# Mutating a minibinder against a GIY-YIG catalytic domain-containing protein

Target, a GIY-YIG catalytic domain-containing protein: MTKLMNLKYFKNCSDIDNLVPDSPGIYCLRIKDINSLPEEFAKILFERNHNIIYIGIASKSLKERFLDQELRAKGHGTFFRSIGTILGLKPPKGSLINKKRKQNYKFSKDDELKIINWINTNLVANWININNNIKNLEFELIQNFSPLVNIDKNPLALKSLKMLRKKCRKIANSS

Starting minibinder: DDFDDSGSDDDVDEADVAFVASLGLTAAELEAKYRRAKRVIRRKLKTSSNPAALRRLGRRQYRIMKRALRLQQ

The predicted pose of the binder on its target:
Amino acid sequence: MTKLMNLKYFKNCSDIDNLVPDSPGIYCLRIKDINSLPEEFAKILFERNHNIIYIGIASKSLKERFLDQELRAKGHGTFFRSIGTILGLKPPKGSLINKKRKQNYKFSKDDELKIINWINTNLVANWININNNIKNLEFELIQNFSPLVNIDKNPLALKSLKMLRKKCRKIANSS
Amino acid sequence: DDFDDSGSDDDVDEADVAFVASLGLTAAELEAKYRRAKRVIRRKLKTSSNPAALRRLGRRQYRIMKRALRLQQ
Repeated sequence: MTKLMNLKYFKNCSDIDNLVPDSPGIYCLRIKDINSLPEEFAKILFERNHNIIYIGIASKSLKERFLDQELRAKGHGTFFRSIGTILGLKPPKGSLINKKRKQNYKFSKDDELKIINWINTNLVANWININNNIKNLEFELIQNFSPLVNIDKNPLALKSLKMLRKKCRKIANSS
Repeated sequence: DDFDDSGSDDDVDEADVAFVASLGLTAAELEAKYRRAKRVIRRKLKTSSNPAALRRLGRRQYRIMKRALRLQQ
């Protein structure tokens, strides 16, 4: 899918709120300067020869899944939590003890604003509207590009990121 | 075990070639960069249940290095 991956169609994450449609699709996030990441993650992208952070899908709504959940902290997003963890942030201790979903921690409100600001400052995004074959396209792109943050289906998935995410879940479920 | 591939690919790699070219690396530095990427992929191949995907990544790394070198002139 050359159009999705072509940098000339990417827009600053700060500039897309009125552009992201309420429709199914696939999206890609790139970082403008890899040195905005902590050094250990910047080195990974340097070695992989790309600046691709994440590839994701929205089976129903790009606006809800991609924009609201992953970029604006409205609900729960796996990418959003992963960025917080990469930046060294931790959820409040015990914040999930009385919750039904033990995996869906949230950072503090102040930390959410830090993550949103970091995304808006450092990331660019592109998307395409499609509603068929989305999962197969996502799989193919993750296999071919090995984005930094994708774990599932990623041939070079980072154990260090999996460990950081596990640590955050542990903190959130601690007494 | 060789990731070289004479086949031509589409423009899917264009953004990543531009990324690598923007790093301002010498030819020797690009070669070293490719060797490091190749070592990572070969290590993963030893334990992978999907070696085809890893070999595609290796071929892609080679194509990107070659195209970045050509852009230096």

All structures and effects on binding described here were computed by a prediction model, not measured in a laboratory.

## Design 1: K33V and Q61N

In the starting binder, the first parent sequence, K33 (helix 2) lay against target F46 and hydrogen-bonded to its backbone and to target N49. Binder Q61 (helix 3) hydrogen-bonded to N49 and the backbone of target R48. With K33V and Q61N, computed binding went down sharply. No reliable binding mode emerged, perhaps because valine cannot supply lysine's hydrogen bonds, though neither mutation was tested alone.

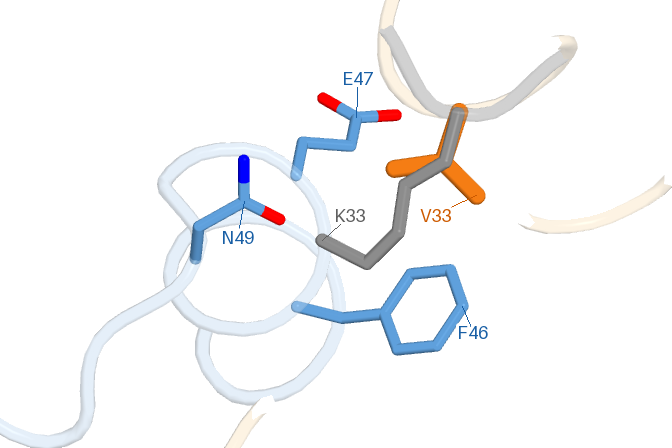
K33V overlaid on the parent's pose near target F46, E47 and N49, with the old side chain gray, the new one orange and target residues blue. These views use one predicted model apiece and draw its polar contacts as dashes; the description keeps to bonds found in a majority of the models.

## Design 2: V40R and L57I

V40R changed a helix 2 valine that grazed target L156, and L57I changed a helix 3 leucine nestled among target N144, F145, S146, P155 and L156. The pair was predicted to be neutral and was not kept. Binder R40 formed a salt bridge with target E47, while I57 retained only P155 and L156. Opposing effects may have cancelled.

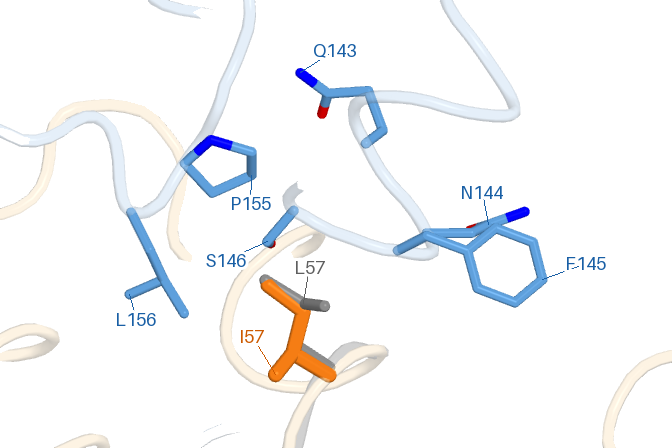
L57I among target N144, F145, S146, P155 and L156.

## Design 3: V20Q and K33R

Binder V20 (helix 1) rested on target N49, a hydrogen-bond partner of binder K33. The design carrying V20Q and K33R underperformed badly in silico, and the model could not place it with confidence. Arginine preserves the charge but has a broader tip, so either it or the longer glutamine may have crowded N49.

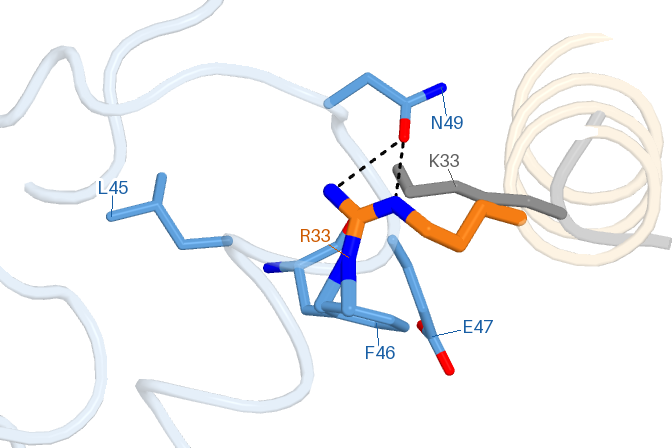
K33R beside target L45, F46, E47 and N49.

## Design 4: R56L and Q61L

R56L and Q61L put leucines on helix 3, where R56 had hydrogen-bonded to target N144, and Q61 to target R48 and N49. The result was a large predicted loss, with no dependable pose. A leucine side chain cannot form hydrogen bonds, so these polar target groups may have been left without partners.

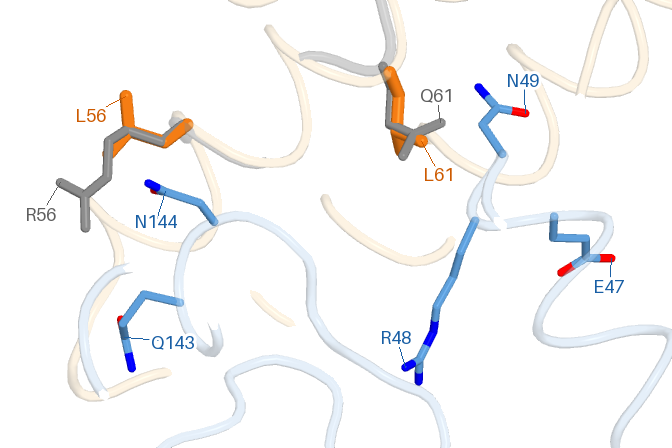
Q61L and R56L with target R48, N49, Q143 and N144.

## Design 5: K33R and A37E

K33R again replaced the lysine bonded to target F46 and N49, while A37E replaced a helix 2 alanine in faint contact with target E47. Together they were predicted to be strongly deleterious. The binder's position became uncertain. Repulsion between the new glutamate and E47 was one possible cause, and a poor fit of arginine was another.

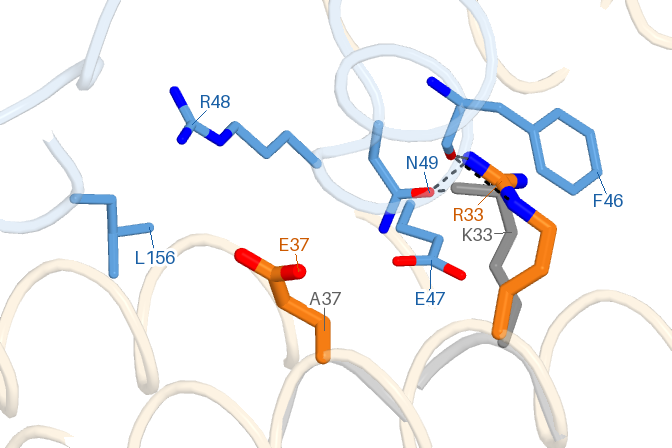
K33R and A37E near target F46, E47, R48 and N49.

## Design 6: K33E and R56F

K33E reversed the charge facing target F46 and N49, and R56F put an aromatic ring in place of the arginine bonded to target N144. Computed binding fell steeply, and no trustworthy complex was obtained. Glutamate cannot donate a hydrogen bond to a backbone carbonyl, nor phenylalanine to an amide, so either mutation could have been responsible.

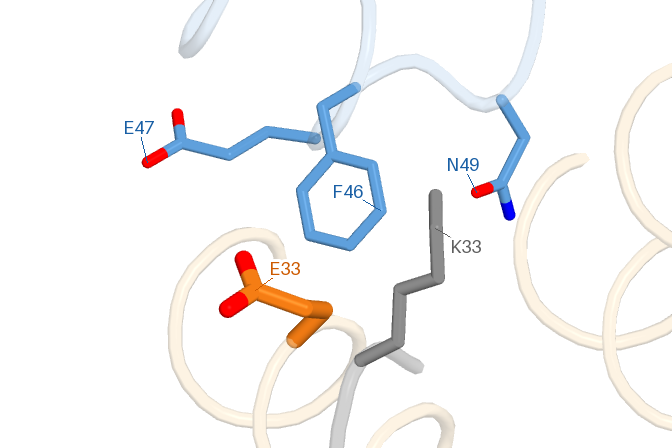
K33E next to target F46, E47 and N49.

## Design 7: Q61R

Q61R alone replaced the glutamine that bonded to target N49 and the R48 backbone. It was predicted to be very harmful. The arginine lost those hydrogen bonds and lay against target R48, bringing like charges together. Both changes probably contributed, and a new contact between binder L54 and target L156 did not compensate.

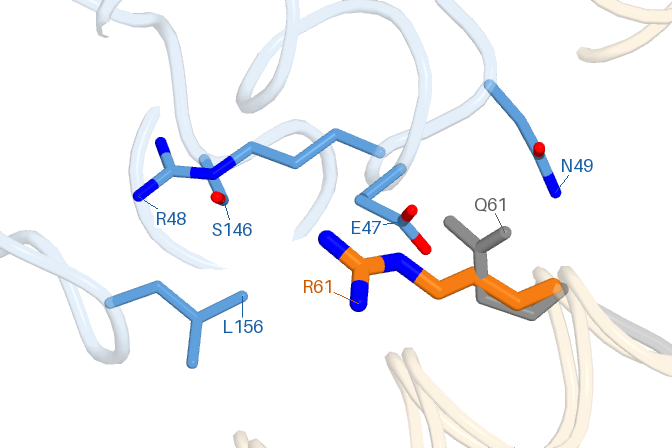
Q61R with target E47, R48, N49, S146 and L156.

## Design 8: D13L and I64V

D13L altered a helix 1 aspartate with no consistent target contact, and I64V shortened a helix 3 residue that brushed target N49. This design underperformed the parent sequence in silico. Binder L13 reached target M5 and F145, but neighboring V12 lost F145, while V64 still only skimmed N49. The leucine may have displaced a useful contact, although its effect was not isolated.

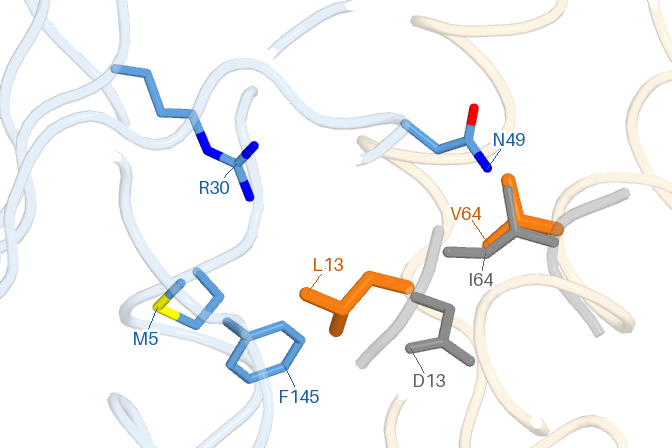
D13L and I64V with target M5, R30, N49 and F145.

## Design 9: L54F and Q61E

L54F enlarged a helix 3 leucine resting on target P155, and Q61E put an acid in place of the amide bonded to target R48 and N49. Computed binding went down. Binder F54 covered target P155 and L156, but E61 kept only the bond to N49, plausibly because it lacks a donor for the backbone carbonyl. Binder V12 and L57 also lost target F145, and L57 lost S146.

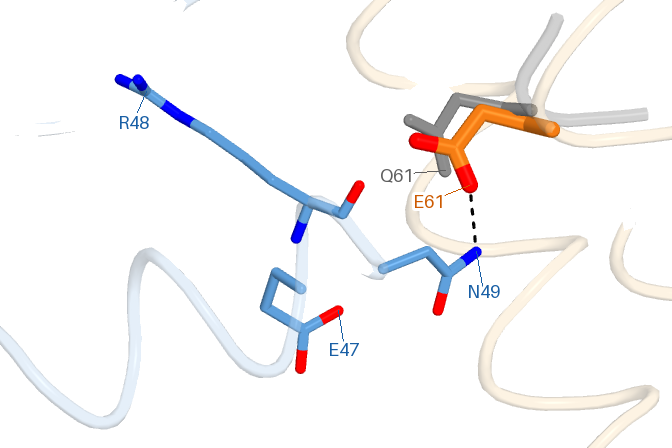
Q61E beside target E47, R48 and N49.

## Design 10: V40R

V40R was tried by itself, replacing the valine at the edge of target L156. It was predicted to be deleterious. The salt bridge to target E47 formed again, so the contacts did not explain the loss. Comparison with design 2 suggested that L57I had offset a cost of the arginine there.

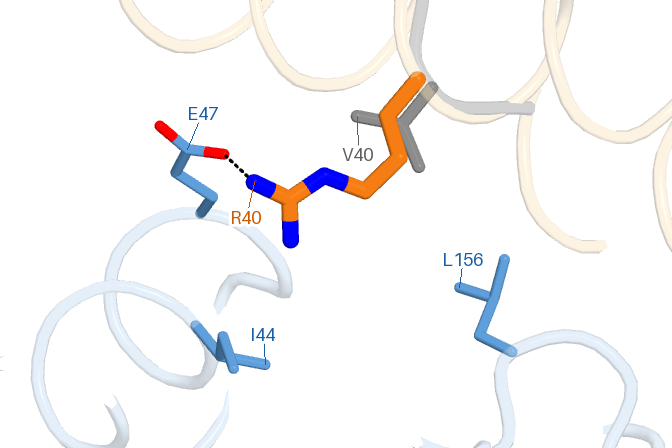
V40R near target I44, E47 and L156.

## Design 11: D13N and K44A

D13N neutralized an aspartate that had no steady target partner, and K44A trimmed a helix 2 lysine lying against target L156. A large predicted loss followed, and the binder had no well-defined placement. Alanine may have been too short to cover L156, but a contribution from D13N could not be excluded.

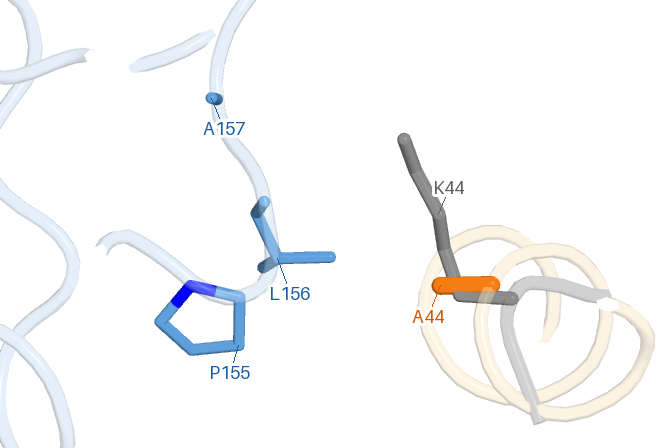
K44A beside target P155, L156 and A157.

## Design 12: V12F

Binder V12 (helix 1) touched target T2 and F145. Enlarging it with V12F was predicted to be harmful. The ring met target M1, L141 and F145, and binder D11, A53 and L54 picked up target T2, P155 and L156, respectively. These additions left the decline unexplained, showing that a wider interface need not be favored.

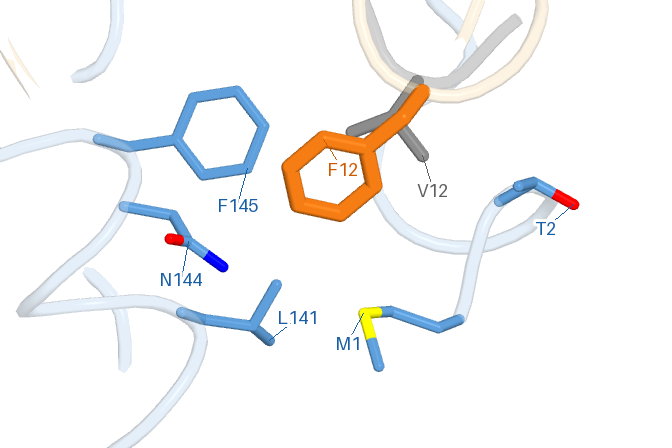
V12F among target M1, T2, L141 and F145.

## Design 13: I64R

I64R placed a long, charged side chain on helix 3, where isoleucine had lightly touched target N49. Computed binding dropped a long way, leaving no credible pose to inspect. Arginine may have disturbed the hydrogen bonds around N49 or the packing of the binder's own helices.

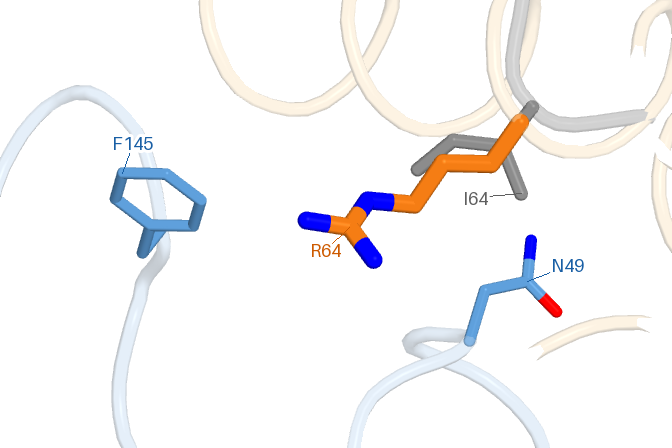
I64R overlaid on the parent's pose, with target N49 and F145.

## Design 14: V40R and Q61N

Still working from the starting sequence, this design combined V40R, near target L156, with Q61N, which shortened the amide bonded to target R48 and N49. It outperformed the parent sequence in silico and replaced it.

Binder R40 lay along target E47 and formed the salt bridge, while N61 kept a hydrogen bond to N49. Binder D11, A53 and L54 gained target T2, P155 and L156, but they had also done so in design 12. Only Q61N separated this design from design 10, so it was predicted to be helpful when R40 was present. The shorter amide may have let the helices settle in a way that suited the salt bridge.

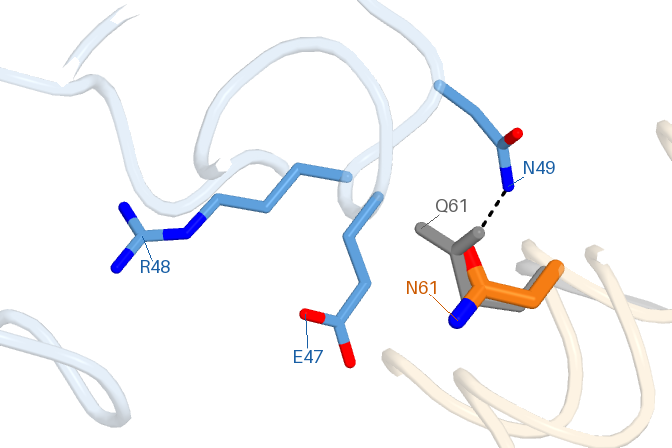
Q61N with target E47, R48 and N49.

## Design 15: D9N and R36F

In the new parent sequence, D9N changed a loop residue with no lasting target contact, and R36F changed a helix 2 arginine that just reached target E47. The mutations were predicted to be harmless but offered no gain, and were dropped. Binder N9 remained unengaged and F36 leaned on E47, suggesting that neither original charge was essential.

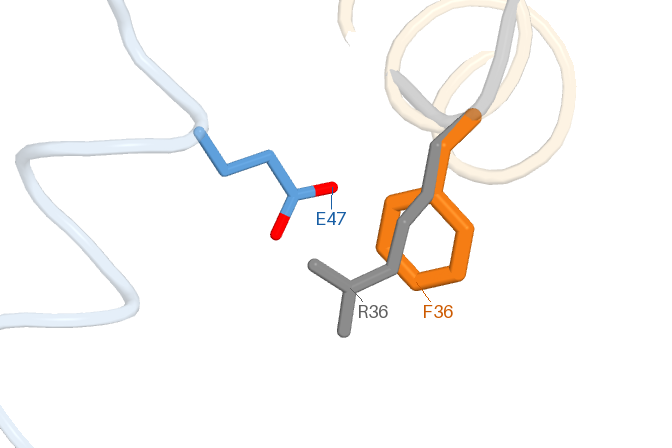
R36F next to target E47.

## Design 16: M65T and A68V

M65T and A68V altered helix 3 residues that made no regular contact with the target. Computed binding went up, and both joined the parent sequence. Binder T65 only grazed target N49, and V68 stayed out of contact. On helix 1, D13 took over target F145 from V12, while binder D11 lost target T2. These shifts offered no clear explanation, and the benefit may have come from packing within the binder.

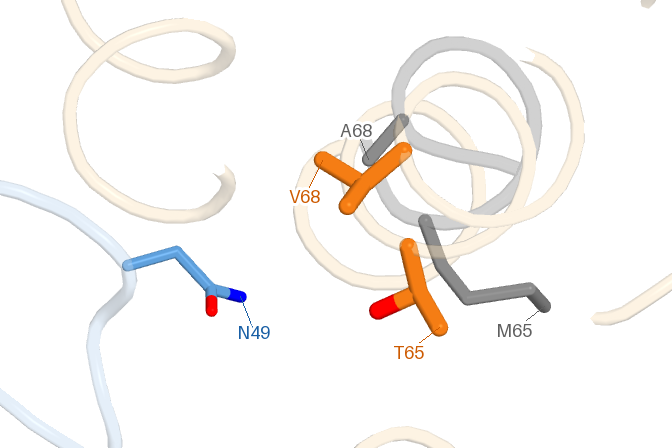
M65T and A68V with target N49.

## Design 17: L54K and L57V

In this parent, binder L54 touched target L156, and L57 spanned target F145, S146, P155 and L156. L54K with L57V was predicted to be highly deleterious. Both new residues touched only L156. Binder K44 lost that residue, and binder N50 and R56 lost their hydrogen bonds to target Q143 and N144. New contacts appeared at target E47, R48 and N49, suggesting that the binder had tilted away from the hydrophobic patch once the leucines were gone.

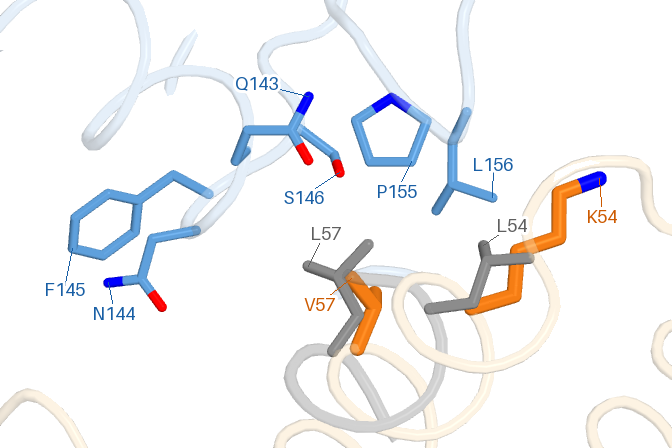
L57V and L54K among target Q143, N144, F145, S146, P155 and L156.

## Design 18: K44E

K44E reversed the charge of the helix 2 residue lying against target L156. This brought a predicted gain and was kept. Binder E44 still rested on L156, so the contacts did not explain the improvement. Glutamate may have stabilized this very basic helix, perhaps by pairing with R40 one turn away, while keeping the reach that alanine lacked.

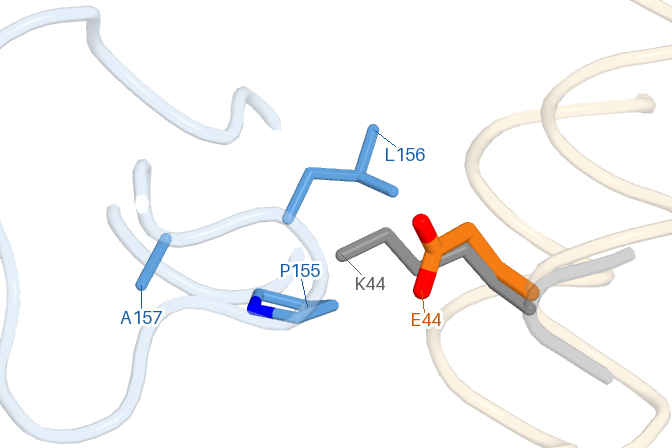
K44E beside target P155, L156 and A157.

## What the predictions favor

The best design was design 18, which carried V40R, K44E, Q61N, M65T and A68V. It far outperformed the starting binder in silico, and its interface was predicted with confidence.

Final sequence: DDFDDSGSDDDVDEADVAFVASLGLTAAELEAKYRRAKRRIRRELKTSSNPAALRRLGRRNYRITKRVLRLQQ

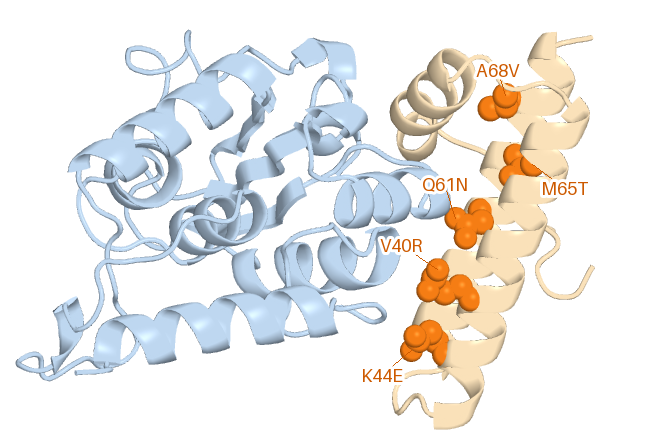
The whole final complex, with the target pale blue, the binder pale orange and side chains that differ from the start as orange spheres.

The predictions favored a binder that engaged two regions of the target. Around target F46 to N49, they favored lysine at binder position 33 as a hydrogen-bond donor, and a short neutral amide at 61 together with an arginine at 40 to pair with target E47. Binder F19, V20, L23, L25 and I64 supplied nonpolar packing in and around this region, and D16 formed a salt bridge with target R30, although most of these were never varied.

Around target F145, P155 and L156, the favored binder residues were leucines at 54 and 57, with isoleucine tolerated at 57 alongside R40, and glutamate in preference to lysine at 44. Binder N50 and R56 bordered this patch with hydrogen bonds to target Q143 and N144. Binder T65 and V68 were favored as a pair, despite having little contact with the target.

The predictions argued against arginine at binder position 61 or 64, phenylalanine at 12, and V40R on its own. Replacing K33 or R56, trimming position 44 to alanine, or giving up both leucines at 54 and 57 also accompanied large predicted losses, though that evidence came only from paired mutations.